Editing a minibinder against a DUF1801 protein

The target was a DUF1801 domain-containing protein from Bacteroidota, with this sequence: MPVTTETKEKIMASVKKILKQYAPPLVQKKTEGAMGYELMGNVEAAYGYKKELVPGMYFASTVIRKDSVAFYFFPTYMNAKEFLAVAPNTYKCLKGKTCFHFKKPEDVNEKELNAMMKKGIEYYKKQGWIK

Its site was made mostly of strands and loops, and mixed aromatic and aliphatic side chains with charged ones.

The starting binder was a largely helical chain of 81 residues: QSAAELLFAGDDDDEPPIAPELYFAEEAYKRAKSPKEARERVANVVLELSGNKKVAKLIAKFKSDAEIEEFLKELRARLTQ

This is the structural model for those sequences.
Amino acid sequence: MPVTTETKEKIMASVKKILKQYAPPLVQKKTEGAMGYELMGNVEAAYGYKKELVPGMYFASTVIRKDSVAFYFFPTYMNAKEFLAVAPNTYKCLKGKTCFHFKKPEDVNEKELNAMMKKGIEYYKKQGWIK
Amino acid sequence: QSAAELLFAGDDDDEPPIAPELYFAEEAYKRAKSPKEARERVANVVLELSGNKKVAKLIAKFKSDAEIEEFLKELRARLTQ
């Protein structure tokens, strides 16, 4: 069954409401024409083997897709076990390395998303990506 | 078949490309000081994030900034659709 536009917008609104509580300390990247809401760290950082400089370490974004609302959550890329422990129901929606697919409003677990955001920020502070 | 199309095809579960790849590739492109440096750095961040060697090799062979810009534009379009 296709996910309706109305359902996707409801899911998007729920996720954005939660995420906005964490900016600050996270910084919203303004994305012209983007379908999503995007957050990053507040300190210039270097990514990967080649130390690629970015104005803030990518943290999370949410994007409306054809059949889901995608929630990209970068902290899990390097540290999945701790997030699974605090968000077991949310992690059932995980596809690939960092992308959660929400297809119905109840997929948005507010308690677990708040726990993920708080733990992700703690991790980024330890890495020096949030001050 | 474009580099962007191949990146999307790398996951058979109909998963759209990773938004982190677009972010890091755009930042790498902005900071590069020559077209050669741009395609090498963009190819590297895409490889590190996706593991997709085929796509990284295609990006590294781009002949101009225009091809890099088209790749990034297509990634953005596919991410939002």

Each variant was compared with the template, meaning the best design up to that point. All structures and binding outcomes here were predicted by computation, and none was measured.

1. E to L at position 26 and E to R at position 27 made computed binding go down sharply. In the binder's second helix, E26 had formed a salt bridge with target K29, and E27 had rested against target V54 and P55. The variant could not be placed reliably. Removing two acids and adding a positive charge near that lysine may have hurt, but neither edit was tested alone.

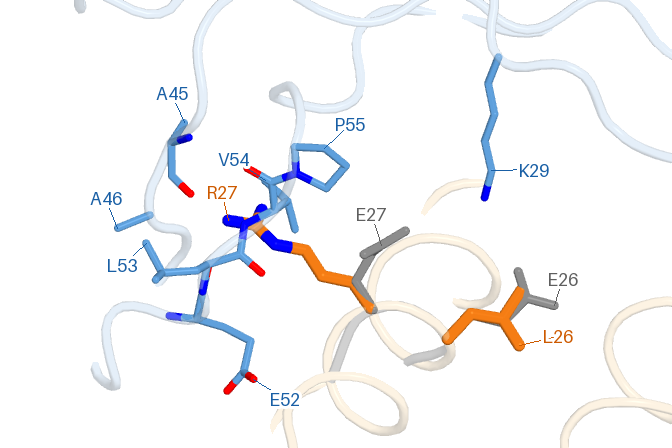
E to L at position 26 and E to R at position 27 are overlaid on the template's pose, with old side chains gray, new ones orange, and target K29, V54 and P55 blue. These views use one predicted model apiece and draw its polar contacts as dashes; the text counts only contacts that most of the models share.

2. R to Y at position 76 left predicted binding about level. Binder R76, in the fifth helix, had sat near the like charge of target K29. The tyrosine leaned on target M35 instead, and the backbone of binder L49 gained a hydrogen bond to target Y77. The apparent repulsion had probably cost little, and the template was kept.

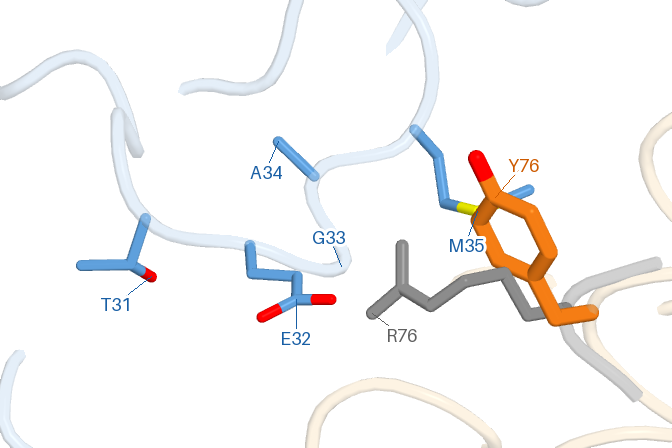
R to Y at position 76 is shown with target T31, E32, A34 and M35.

3. R to K at position 41 with R to N at position 76 was computed to be neutral and was not adopted. In the third helix, lysine preserved the salt bridge to target E52, suggesting that either positive side chain could serve. Binder N76 made no lasting target contact, and binder T80 slipped away from target M35.

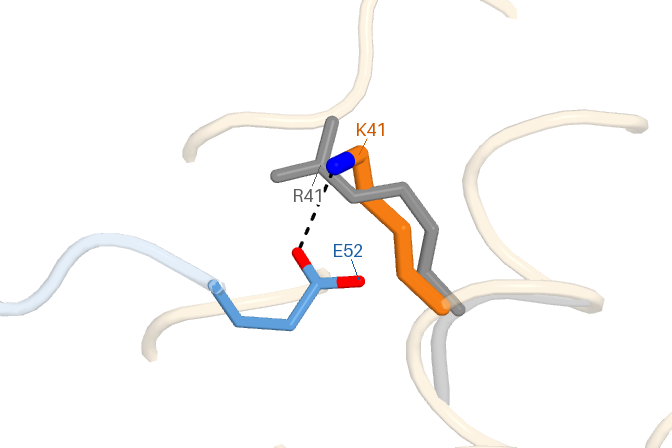
R to K at position 41 appears beside target E52.

4. With F to R at position 24, the design was far less likely to bind, by the model. Binder F24, in the second helix, had nestled among target Y47, V54, M57, Y58 and F74. No dependable complex emerged with arginine, probably because this hydrophobic pocket could not compensate for burying a charge.

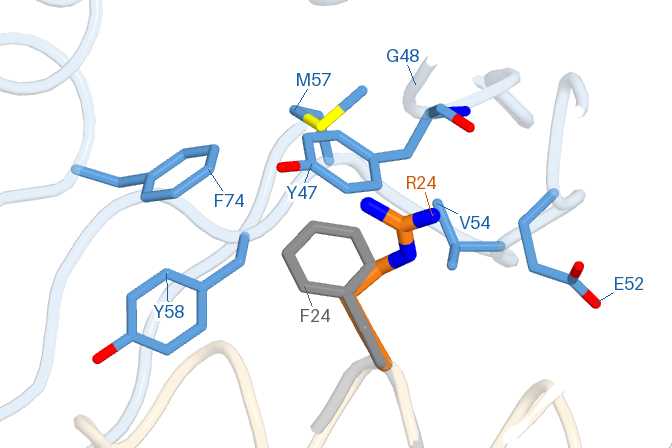
F to R at position 24 is overlaid on the template's pose among target Y47, V54, M57, Y58 and F74.

5. A to P at position 28 was computed to be highly unfavorable. Binder A28 had touched target E52, whereas the variant had no well-defined placement. Proline lacks the backbone hydrogen needed for helical bonding, so it may have distorted the second helix and displaced neighboring interface residues.

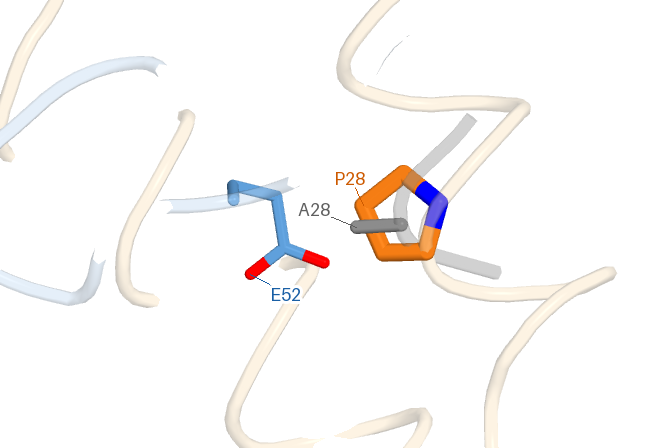
A to P at position 28 is overlaid on the template's pose near target E52.

6. E to Y at position 27 with E to R at position 70 was superior by the score. Binder Y27 kept the contacts with target V54 and P55 and also lay against target K29. Position 70, in the fifth helix, had no steady partner on the target before or after. Elsewhere, the backbone of binder Q81 gained a hydrogen bond to target R65, while binder R76 and T80 drew away from target K29 and M35, respectively. A ring covering more nonpolar surface was a plausible cause, although the edits were not separated. Both entered the template.

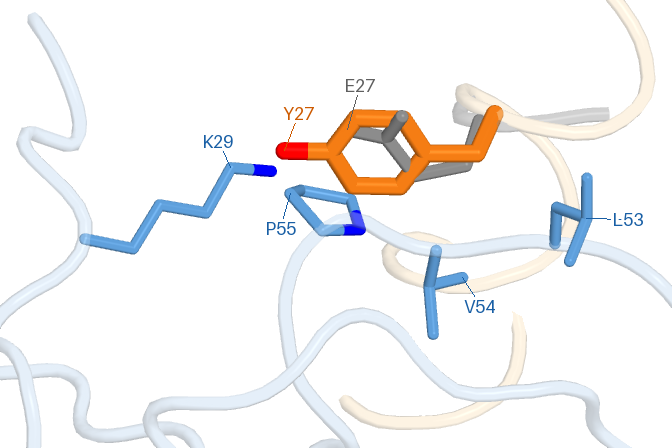
E to Y at position 27 is shown with target K29, L53, V54 and P55.

7. D to G at position 11 and K to S at position 61 made no appreciable difference to computed binding. Neither position, one in a loop and one in the fourth helix, engaged the target in either form. Binder D14 lost its contact with target K95, and binder Q81 its bond to target R65, so both interactions seemed dispensable. The template stood.

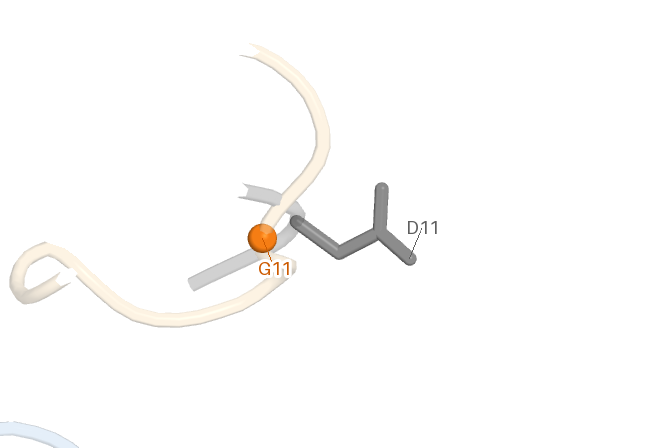
D to G at position 11 is shown, with no target residue near enough to draw.

8. F to M at position 24 and Q to D at position 81 gave what was expected to be a much weaker binder. Binder F24 had occupied the hydrophobic pocket, and the terminal Q81 had bonded to target R65 through its backbone. The variant's placement was uncertain. Flexible methionine may have replaced the flat ring poorly, though the terminal edit could have contributed.

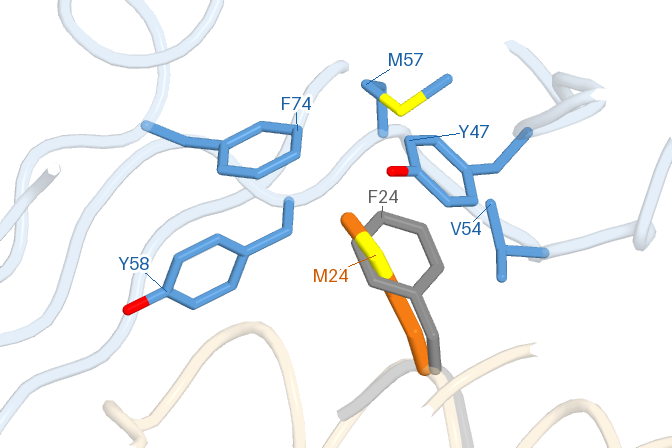
F to M at position 24 is overlaid on the template's pose with target Y47, V54, M57, Y58 and F74.

9. K to S at position 61, now alone, roughly tied with the template by the score and was set aside. Neither side chain held on to the target. Binder R76 returned to the vicinity of target K29, and binder Q81 lost its bond to target R65, without evident cost.

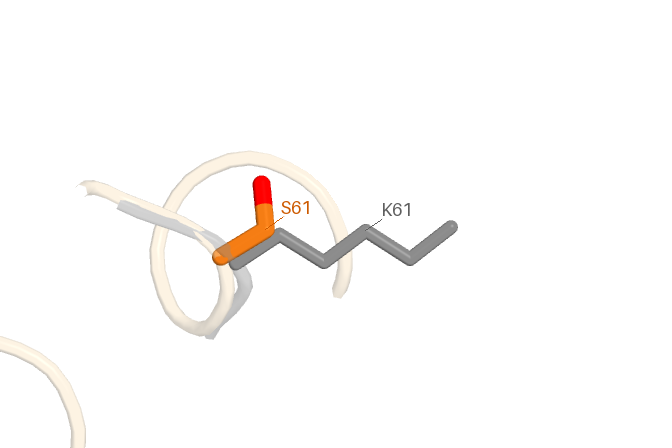
K to S at position 61 is shown, with no target residue in drawing range.

10. After L to Y at position 47, the design was about as likely to bind, by the model. This position in the binder's third helix made no persistent target contact with either residue, so the larger ring apparently had nothing to add. The edit was not retained.

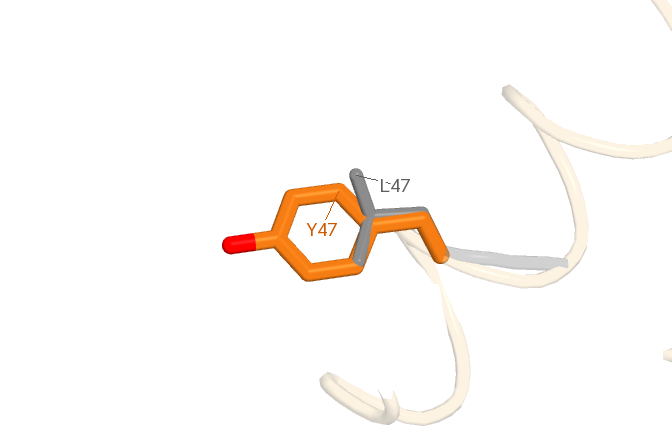
L to Y at binder position 47 appears without any nearby target residue.

11. Y to Q at position 27 with A to P at position 28 was far inferior by the score. Binder Y27 had covered target K29, V54 and P55, while A28 had only grazed target E52. No reliable arrangement was found for the variant. Proline had already been damaging alone in variant 5, so any extra cost of losing the ring could not be judged.

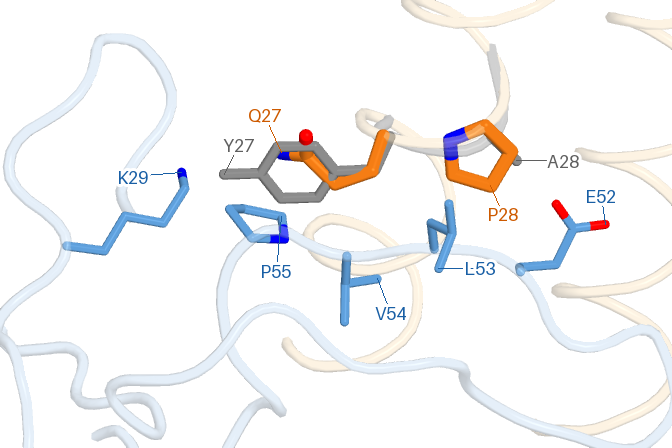
Y to Q at position 27 and A to P at position 28 are overlaid on the template's pose with target K29, E52, V54 and P55.

12. D to G at position 11, by itself, left computed binding essentially unchanged, and the template stayed. This loop position again had no stable target contact. Binder D14 gave up a salt bridge to target K95, and binder Q81 its bond to target R65, further suggesting that these links mattered little.

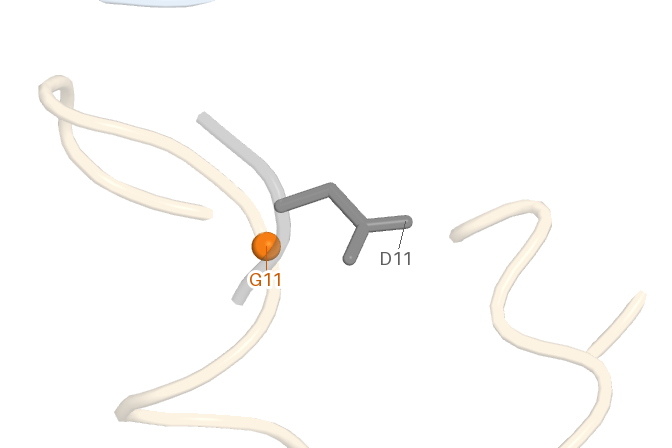
D to G at position 11 appears with no target residue close enough to include.

13. L to I at position 22 and R to I at position 41 were together computed to be unfavorable. In the second helix, binder I22 touched target M35 as leucine had. Binder I41 still met target E52 but could not form the salt bridge. Losing that charge pair was a likely cause, consistent with the tolerance for lysine in variant 3, although isoleucine at 22 may also have suited the helix less well.

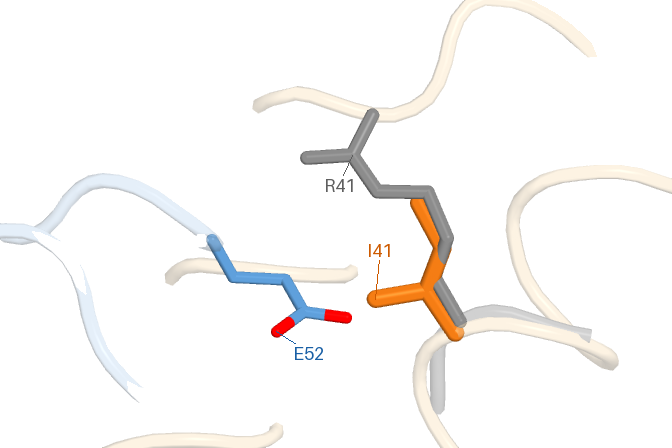
R to I at position 41 is shown beside target E52.

14. P to I at position 16 with F to Y at position 24 sent computed binding steeply down. Binder P16, in a loop, had just brushed target Y72 and H101, whereas I16 made a backbone hydrogen bond to that tyrosine. Binder Y24 stayed against target Y47, V54 and Y58 and bonded to the Y58 backbone, but lost target M57 and F74. Binder D14 shifted from target K95 to H101, and binder E48 lost its bond to target Y77. The added hydroxyl may have unseated the ring, though the loop edit could share responsibility.

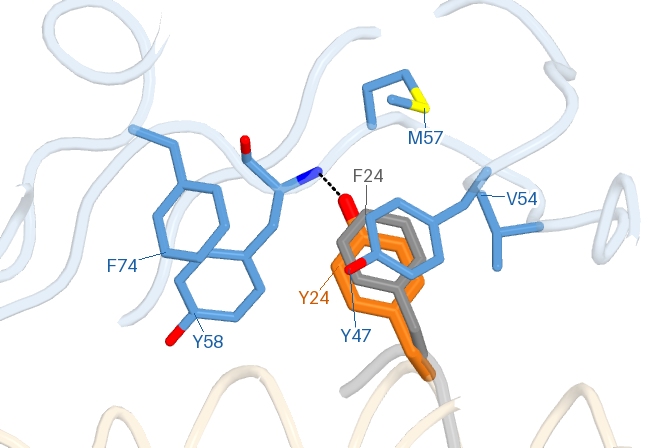
F to Y at position 24 is shown among target Y47, V54, M57, Y58 and F74.

15. Q to E at position 81 was neither superior nor inferior by the score and was not carried forward. The binder's last residue kept its backbone bond to target R65 and added one to the backbone of target K66, while binder D14 parted from target K95. These changes may have been minor or may have offset each other.

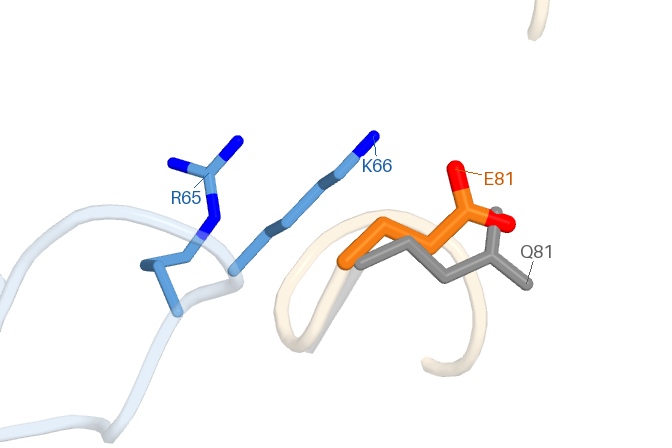
Q to E at position 81 appears with target R65 and K66.

16. E to M at position 21 was expected to give a much stronger binder, and this variant became the template. Neither side chain at this second-helix position made steady contact with the target. Binder D13 gained a backbone-to-backbone hydrogen bond with target G96, binder A28 settled against target E52, and binder D14 left target K95. These shifts did not clearly explain so large a gain. Removing a charge near the binder's acidic loop may have helped indirectly.

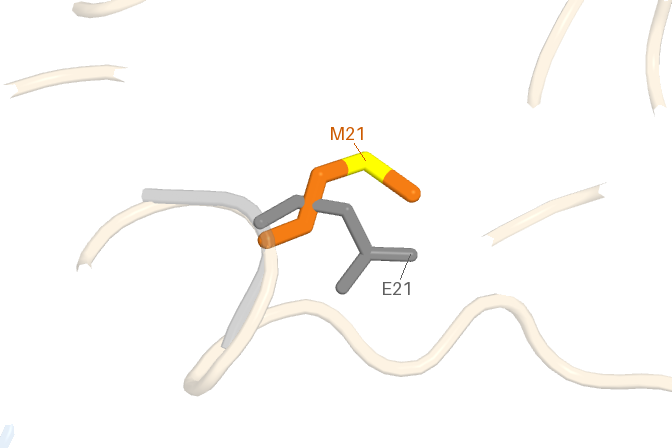
E to M at position 21 is shown, with no target residue near enough to draw.

The best design overall was variant 16, far superior to the start by the score and with a confidently predicted interface. It carried E to M at position 21, E to Y at position 27 and E to R at position 70: QSAAELLFAGDDDDEPPIAPMLYFAEYAYKRAKSPKEARERVANVVLELSGNKKVAKLIAKFKSDAEIERFLKELRARLTQ

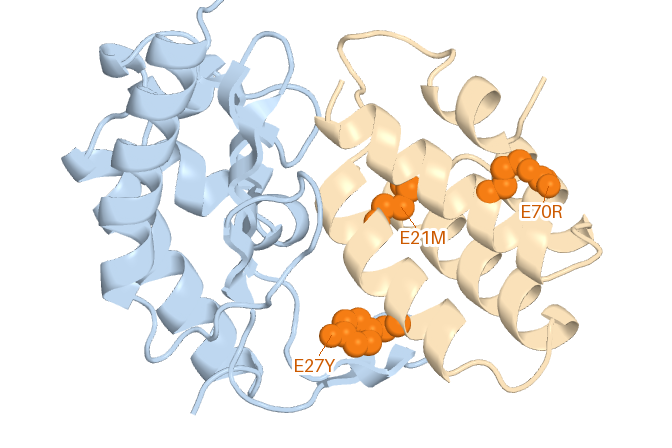
The whole final complex is shown with the target pale blue, the binder pale orange, and side chains that differ from the start as orange spheres.

The predictions favored an intact second helix presenting nonpolar and aromatic side chains. Binder F24 occupied the pocket of target Y47, V54, M57, Y58 and F74, and binder Y27 covered target K29, V54 and P55. Binder P20, Y23, L49 and L79 added hydrophobic contacts but were never varied. The predictions also favored methionine over glutamate at 21 and, less certainly, a positive side chain at 41 facing target E52. The substitutions tried at 11, 47, 61 and 76 made little difference. The clearest things to avoid were arginine at 24 and proline at 28. Methionine or tyrosine at 24, and leucine at 26 with arginine at 27, were also disfavored, though only tested in paired edits.